An arginine on a loop, flanked by helices, is the landmark of this site on an EAL domain-containing protein from Enterobacteriaceae. The binder is a nanobody, and numbering is sequential along each chain. All structures and binding effects here come from computation, not from measurement.

Target sequence: EFGLSSRVDQWVIEHTLAFMDTHRRALPGLRLAINLSPVTLSRSQFPQEVEALLQTYNIEPWQIIFELTENYALSNPELVCQTLEHLRALGCRVAIDDFATGYASYARLKT

Starting nanobody: QVQLQESGGGLVQAGGSLRLSCAASGNTFSEYTMGWYRQAPGKEREFVAAINTKGRAKYADSVKGRFTISRDNAKNTVYLQMNSLKPEDTAVYYCASGLTDYWGQGTQVTVSS

The predicted pose of the binder on its target:
């Protein structure tokens, strides 16, 4: 069950980047937000996959905003934090919706 | 669950060549960017090459001109042709994409001087 949500996220990422690359001249500086599930953020391959995607589609990392939705409790906040830091180190923006049930954990991760 | 299986590694002398293969199960292979990564002992896993769904390829600086990535969507397979191998290329090589959730076991490449 959990693998389906992560495959949908990856499909969305691939097609979003392909769209941005195709329309780069018509829509210069376009920024798009991509919602990610906590399951996707926990995949050990995910940061490397994002890096490869950004390189192969010639998208500047600042054009991508990754958003985390509030549909799940985080089961491994340390791993998720590492992944978010990696995405930010690539130059992507990360926006986090309110995780009221996990707020203390997120405050810890930002330090 | 789709699986990626790496193969084609081995022992080769410096200056030699190897061709790695990564086969995927399933019908959605063509919808994903495919990548090769490698990890030498005691080092972090690093990017080697990737090829997107449009066929555009990118390479790490350390392998440009020596390695070629390609894909055969009919066979659900991505390849890494490695020429002019150096001892520094010694590592376990992994393929990856959004088709899988976890790293596989990889394939060992050992380049002797």
């Amino acid at each position: 069950e959990f693998g389906l949500s992560s495959r949908v996220d990856q499909w969305v990422i691939e097609h979003t980047l392909a769209f941005m690359d195709t329309h780069r001249r018509a829509l210069p500086g376009l920024r798009l937000a991509i919602n990610l599930s906590p399951v996707t953020l926990s995949r050990s391959q995910f940061p490397q996959e994002v890096e490869a995607l950004l390189q192969t589609y010639n998208i500047e990392p600042w054009q991508i905003i990754f958003e985390l939705t509030e549909n799940y409790a985080l089961s491994n906040p340390e791993l998720v934090c590492q992944t978010l830091e990696h995405l930010r180190a690539l130059g992507c923006r990360v926006a986090i919706d309110d995780f009221a049930t996990g707020y203390a954990s997120y405050a810890r991760l930002k330090t | 669950q789709v699986q990626l299986q790496e193969s084609g590694g081995g022992l080769v002398q410096a200056g030699g060549s190897l061709r790695l293969s990564c086969a995927a199960s399933g019908n959605t292979f063509s919808e994903y960017t495919m990548g090769w990564y490698r990890q030498a002992p005691g080092k972090e896993r690093e990017f080697v090459a990737a090829i997107n769904t449009k066929g555009r390829a990118k390479y790490a600086d350390s392998v440009k001109g020596r390695f070629t990535i390609s894909r055969d969507n009919a066979k659900n397979t991505v390849y890494l042709q490695m020429n002019s191998l150096k001892p520094e290329d010694t590592a376990v090589y992994y393929c990856a994409s959004g088709l899988t959730d976890y790293w596989g076991q990889g394939t060992q490449v050992t380049v002797s001087s």

That arginine is target Arg43, and the nanobody's CDR3 loop meets it. CDR1 lies against target Gln10, Trp11 and Glu14, while CDR2 reaches target Asp21, Thr56 and Tyr57. Each variant is made from the working design, the best so far, and compared with it. All swaps are in the binder.

## Isoleucine at 53

What does Thr53Ile do in CDR2?

Prediction: Stability stays about the same. Binder Thr53 rests against target Glu14 and hydrogen-bonds to target Tyr57. Isoleucine, similarly branched but without a hydroxyl, keeps only the Glu14 contact, so the bond seems dispensable here. The working design is unchanged.

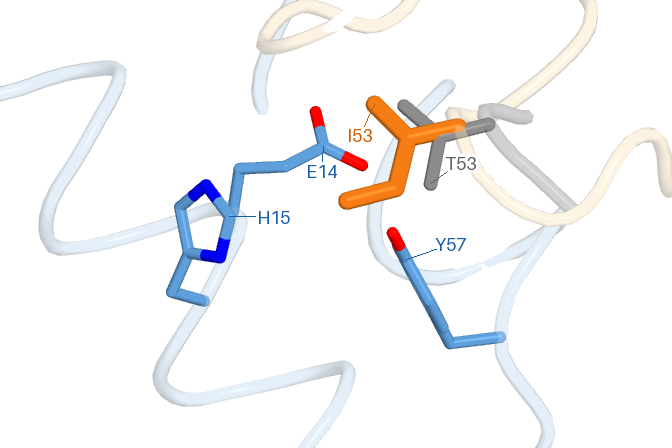
Thr53Ile near target Glu14, His15 and Tyr57, with the old side chain gray, the new one orange and target residues blue. Here and below, any dashes link polar atoms that lie close in one sampled model; the discussion ignores those that don't recur across predictions.

## Positions 28, 98 and 102

How does Thr28Ile/Gly98Ser/Tyr102Phe fare?

Prediction: The swaps are predicted to destabilize the complex, and the variant cannot be placed reliably. Beforehand, binder Thr28 in CDR1 has no lasting target contact. In CDR3, Gly98 only grazes the target and Tyr102 hydrogen-bonds to the backbone of target Gln45. Phenylalanine lacks tyrosine's hydroxyl, but no swap can be singled out.

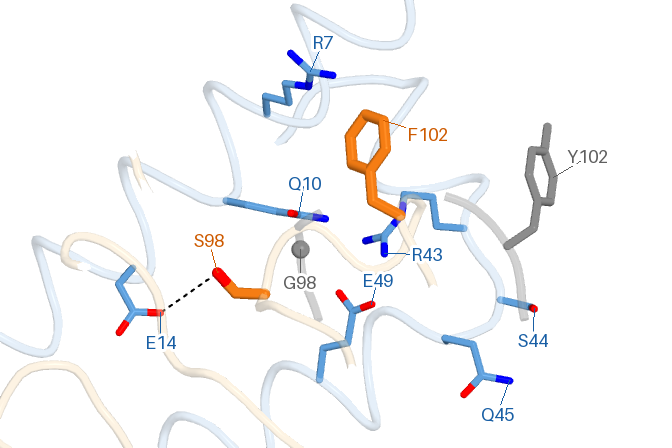
Gly98Ser and Tyr102Phe with target Gln10, Arg43, Gln45 and Glu49.

## Positions 56, 101 and 102

What follows from Arg56Met/Asp101Asn/Tyr102Arg?

Prediction: A less stable complex is expected, with an uncertain binding geometry. In the working design, binder Arg56 in CDR2 forms a salt bridge with target Asp21, and binder Asp101 in CDR3 forms one with target Arg43. The swaps remove those binder charges and put a positive one at 102, near Arg43. Any of these changes could contribute.

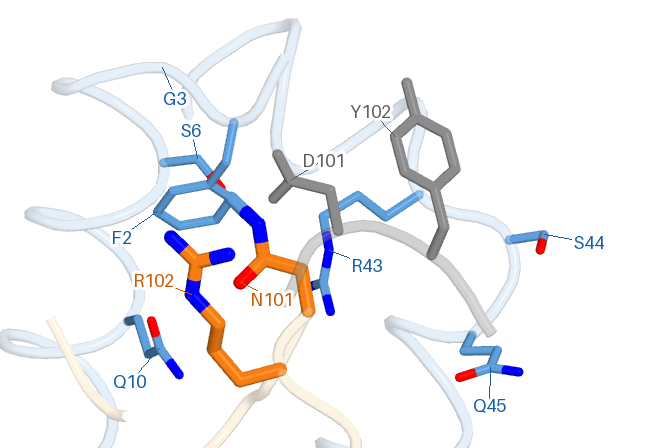
Asp101Asn and Tyr102Arg with target Arg43, Ser44 and Gln45.

## Glutamate at 53

What happens with Thr53Glu?

Prediction: This swap is predicted to destabilize the complex, and no dependable pose emerges. The original threonine lies against target Glu14, so a glutamate here may bring like charges together.

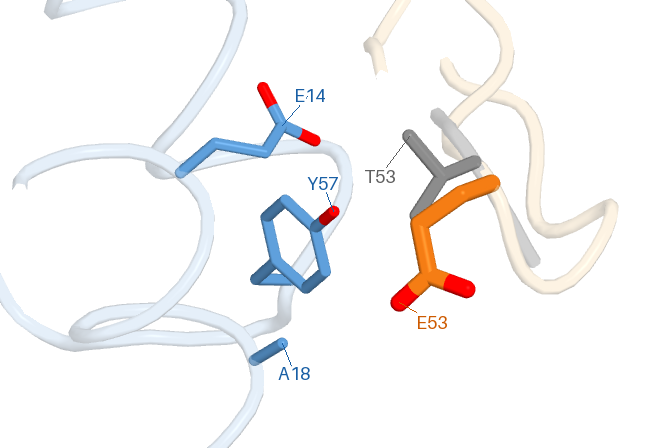
Thr53Glu with target Glu14, Ala18 and Tyr57.

## Positions 50, 98 and 102

How does the complex respond to Ala50Ser/Gly98His/Tyr102Thr?

Prediction: It is predicted to be destabilized, and the nanobody's placement is doubtful. Serine adds polarity where binder Ala50 in CDR2 meets target Ala52. Histidine adds a ring at 98, and threonine may be too short to reach target Gln45 as Tyr102 does. Their effects cannot be separated.

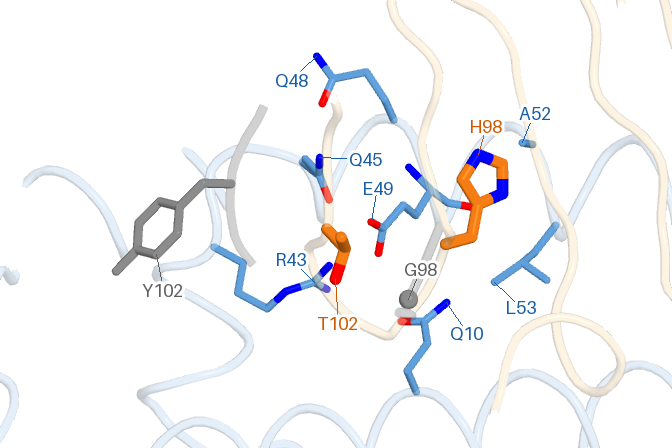
Gly98His and Tyr102Thr, laid onto the earlier design's pose, with target Gln10, Arg43, Gln45 and Glu49.

## Tyrosine at 53

What is the effect of Thr53Tyr?

Prediction: The modelled complex is destabilized and has no trustworthy pose. Threonine fits between target Glu14 and Tyr57, where a large aromatic ring may lack room. The starting nanobody remains the working design.

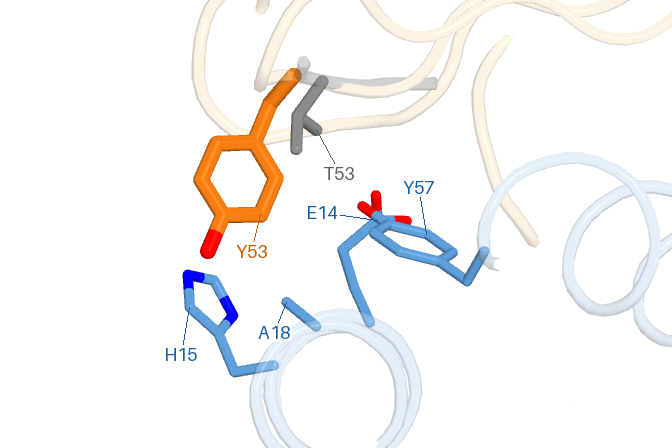
Thr53Tyr with target Glu14, His15, Ala18 and Tyr57.

## Isoleucine at 98

What does Gly98Ile do in CDR3?

Prediction: It is predicted to stabilize the complex greatly. Glycine only brushes target Arg7, Gln10, Arg43 and Glu49. Isoleucine packs against target Glu49 and Leu53 and makes a backbone hydrogen bond with target Gln10, probably filling space that glycine leaves empty.

The nanobody also shifts. Binder Tyr32 gains packing on target Trp11 and Glu14, framework Tyr37 leaves target Gln48 to hydrogen-bond with Glu49, and binder Lys58 loses its contact with target Thr56. This variant becomes the working design.

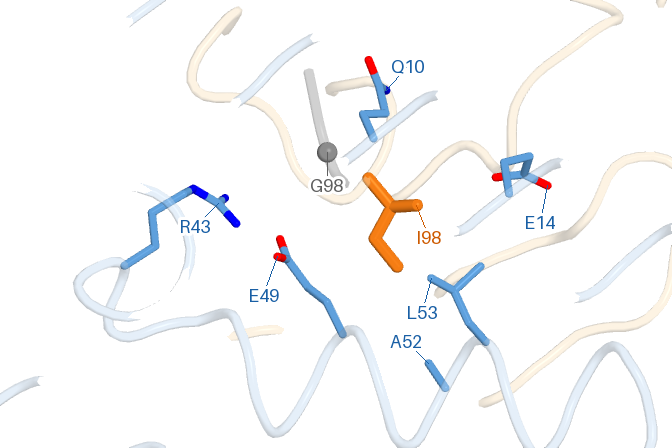
Gly98Ile with target Gln10, Glu49 and Leu53.

## Glycine at 101

What comes of Asp101Gly?

Prediction: Destabilization is expected. Glycine cannot keep the aspartate's salt bridge and hardly reaches target Arg43. Binder Tyr32 also loses its packing on target Trp11 and Glu14, and binder Tyr37 its bond to target Glu49. The charge pair may help seat the whole nanobody.

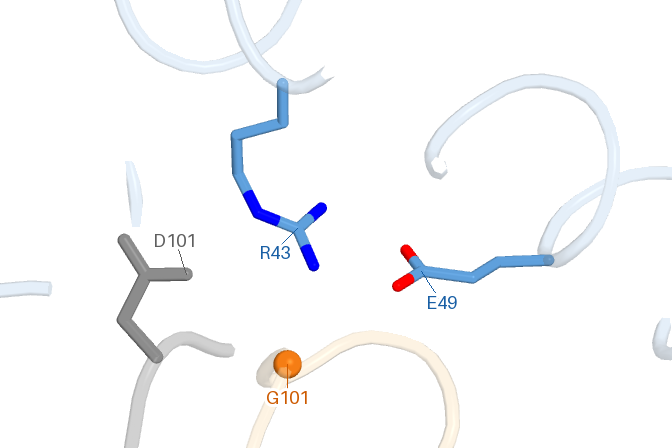
Asp101Gly with target Arg43 and Glu49.

## Isoleucine at 53 with Ile98

How does Thr53Ile fare alongside Ile98?

Prediction: Here it is predicted to destabilize the complex. Threonine's hydrogen bond to target Tyr57 gives way to packing on target Glu14, while binder Tyr32 loses contact with that glutamate. Since the same bond was given up earlier at no clear cost, the shifted pose may account for the difference.

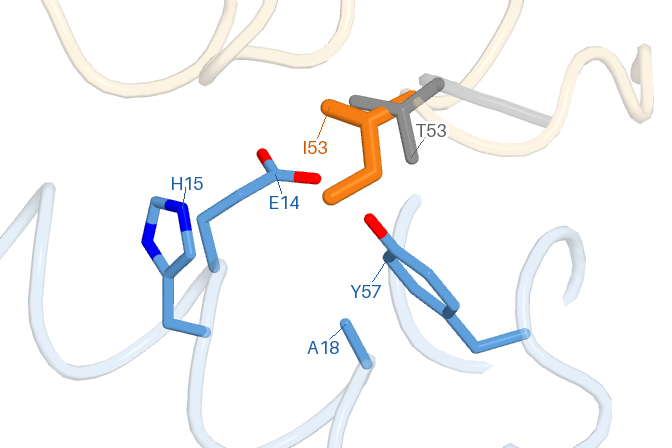
Thr53Ile with target Glu14, Ala18 and Tyr57.

## Asparagine at 101

What does Asp101Asn do by itself?

Prediction: The complex is predicted to be strongly destabilized. Asparagine has nearly aspartate's shape but no charge, and the salt bridge with target Arg43 dwindles to a glancing contact. Together with the glycine result, this points to charge as what matters. The contacts do not explain why asparagine costs more than glycine.

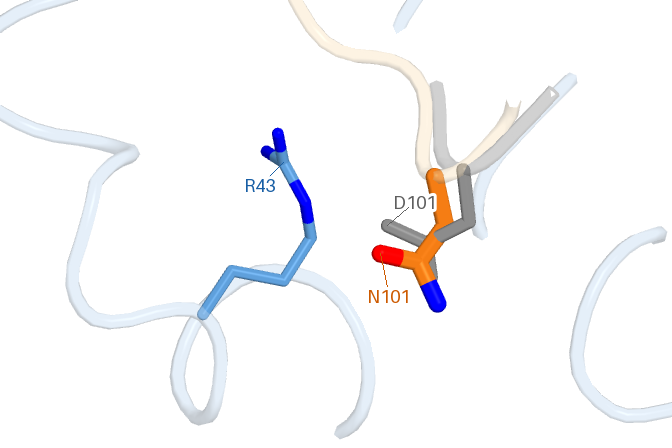
Asp101Asn with target Arg43.

## Asparagine at 99

What happens to the complex with Leu99Asn?

Prediction: A large destabilization is computed, and no reliable pose remains. Binder Leu99 in CDR3 nestles among target Gln10, Ile13, Phe46, Glu49 and Leu53. This pocket is largely hydrophobic, and a polar amide would probably shed water there without finding good partners.

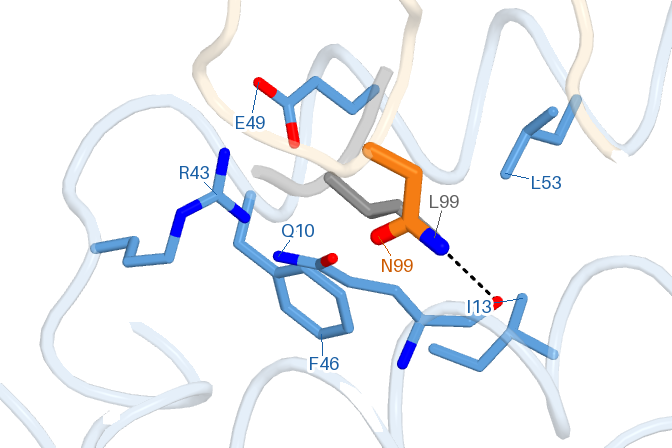
Leu99Asn with target Ile13, Phe46 and Leu53.

## Tyrosine at 98

How does Ile98Tyr compare?

Prediction: It is predicted to destabilize the complex sharply. Tyrosine still packs on target Glu49 and Leu53 and adds Ala52, but the backbone hydrogen bond with target Gln10 disappears. Binder Tyr37 loses its bond to target Glu49, binder Phe47 its packing on target Ala52, and binder Arg56 its bond to the backbone of target Thr56. The ring seems too bulky for the surfaces to close around it.

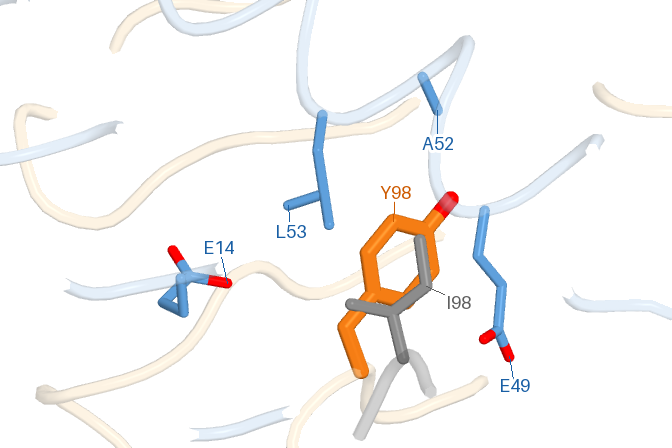
Ile98Tyr with target Glu49, Ala52 and Leu53.

## Alanine at 58

What does Lys58Ala do in CDR2?

Prediction: This swap is predicted to stabilize the complex. Lysine packs on target Ala52 and Gln55 and hydrogen-bonds to the latter. Alanine keeps the packing without the bond, and binder Tyr37 gains packing on target Glu49. Shedding a long, flexible, charged side chain may let the surfaces settle together. The working design now carries Ala58 and Ile98.

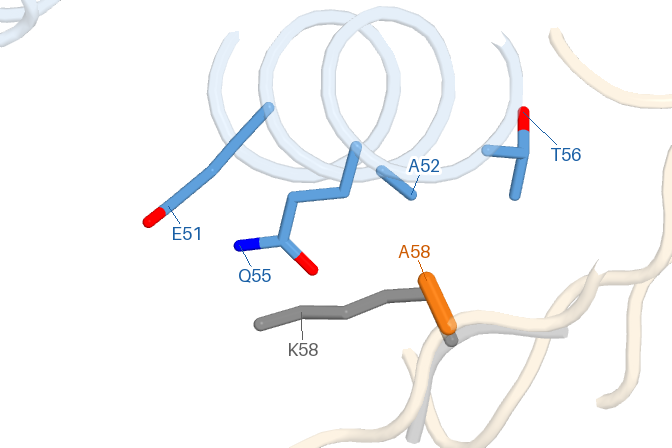
Lys58Ala with target Ala52, Gln55 and Thr56.

## Leucine at 54

What is the effect of Lys54Leu in CDR2?

Prediction: The complex is about as stable as before. Lysine's salt bridge with target Asp21 goes, and leucine scarcely meets that residue. Binder Phe47 gains a backbone hydrogen bond with target Gln48, and binder Thr100 gains packing on target Gln10. These may offset the loss, or the bridge may be worth little. The swap is not kept.

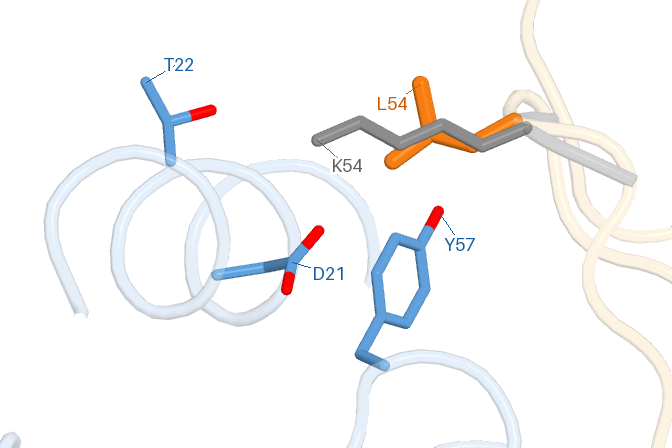
Lys54Leu with target Asp21, Thr22 and Tyr57.

## Positions 54, 58 and 99

What follows from Lys54Arg/Ala58Phe/Leu99His?

Prediction: Together they are predicted to destabilize the complex. Binder Arg54 keeps the salt bridge to target Asp21 and adds contacts with Ala18, Thr22 and Tyr57. Binder Phe58 extends its packing to target Glu51, and framework Arg45 gains a backbone hydrogen bond with target Gln45.

Binder His99, however, gives up target Ile13, Glu49 and Leu53, reaching instead to Thr40 and hydrogen-bonding with Arg43. A partly vacated hydrophobic pocket would fit the asparagine result, though this variant does not isolate the cause.

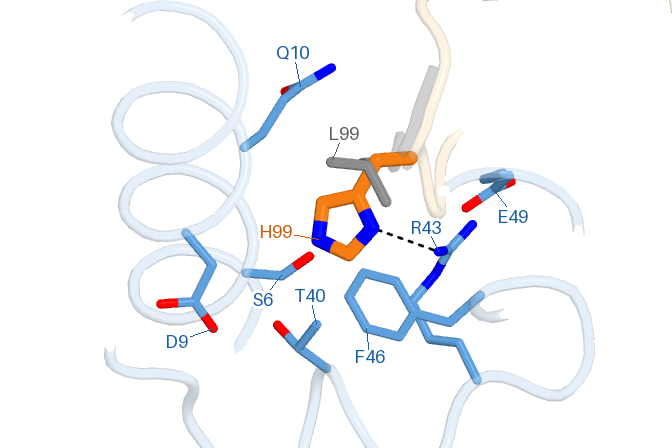
Leu99His with target Gln10, Thr40, Arg43 and Phe46.

## Isoleucine at 53 with Ala58 and Ile98

What does Thr53Ile do in this setting?

Prediction: Stability is essentially unchanged. Threonine by now only skims target Glu14 and Tyr57, and isoleucine does the same while also brushing target Ala18. There seems little to gain or lose, and the working design keeps threonine.

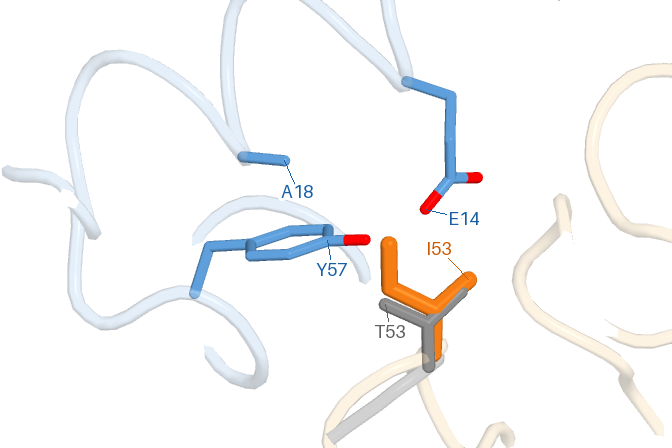
Thr53Ile with target Glu14, Ala18 and Tyr57.

## Positions 53, 54 and 99

How does Thr53Ile/Lys54His/Leu99Ile fare?

Prediction: The combination is predicted to stabilize the complex. Binder Ile53 and His54 both pack on target Tyr57, and the salt bridge from 54 to target Asp21 is gone. Binder Ile99 fills the same pocket as leucine, though without its backbone hydrogen bond with target Glu49. Packing around the tyrosine is a plausible source of the gain, but Thr53Ile alone made no clear difference and the other swaps were not tried singly. All three are carried forward.

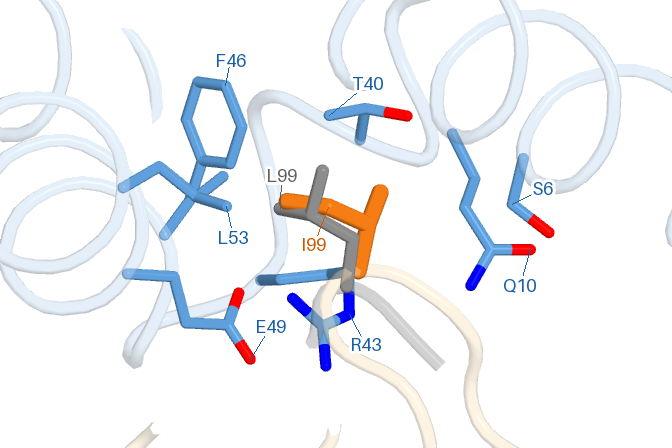
Leu99Ile with target Gln10, Phe46, Glu49 and Leu53.

## What the predictions favor

The best design overall is Thr53Ile/Lys54His/Lys58Ala/Gly98Ile/Leu99Ile. It is predicted to form a far more stable complex than the starting nanobody, with a confidently modelled interface.

Final nanobody: QVQLQESGGGLVQAGGSLRLSCAASGNTFSEYTMGWYRQAPGKEREFVAAINIHGRAAYADSVKGRFTISRDNAKNTVYLQMNSLKPEDTAVYYCASIITDYWGQGTQVTVSS

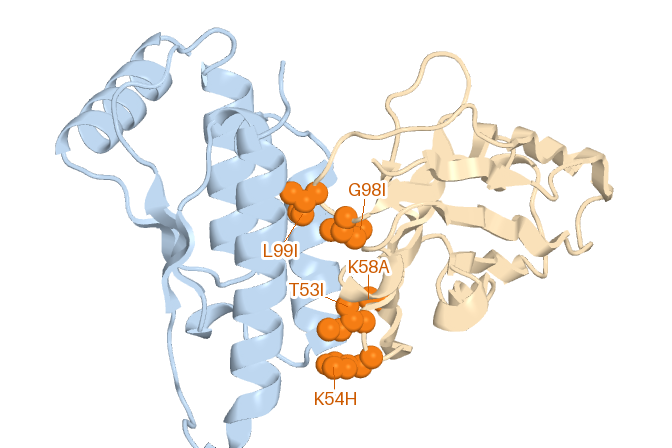
The whole final complex, with the target pale blue, the binder pale orange and the side chains that differ from the start as orange spheres.

The predictions place the heart of the interface in CDR3. They favor isoleucine at binder 98, against target Glu49 and Leu53, and leucine or isoleucine at 99, in the pocket lined by target Ile13, Phe46 and Leu53. At 101 they favor a negative charge, supplied by aspartate, facing target Arg43.

In CDR2 they favor a small side chain at 58 and accept a compact, branched one at 53. Position 54 can do without its salt bridge, and in the best design it joins 53 against target Tyr57. That design also retains binder Tyr32 and Thr33 at target Glu14, binder Tyr37 at target Glu49, and binder Arg56 at target Asp21.

The predictions argue against an empty space or a bulky ring at 98, a polar side chain at 99, a neutral one at 101, and glutamate or tyrosine at 53.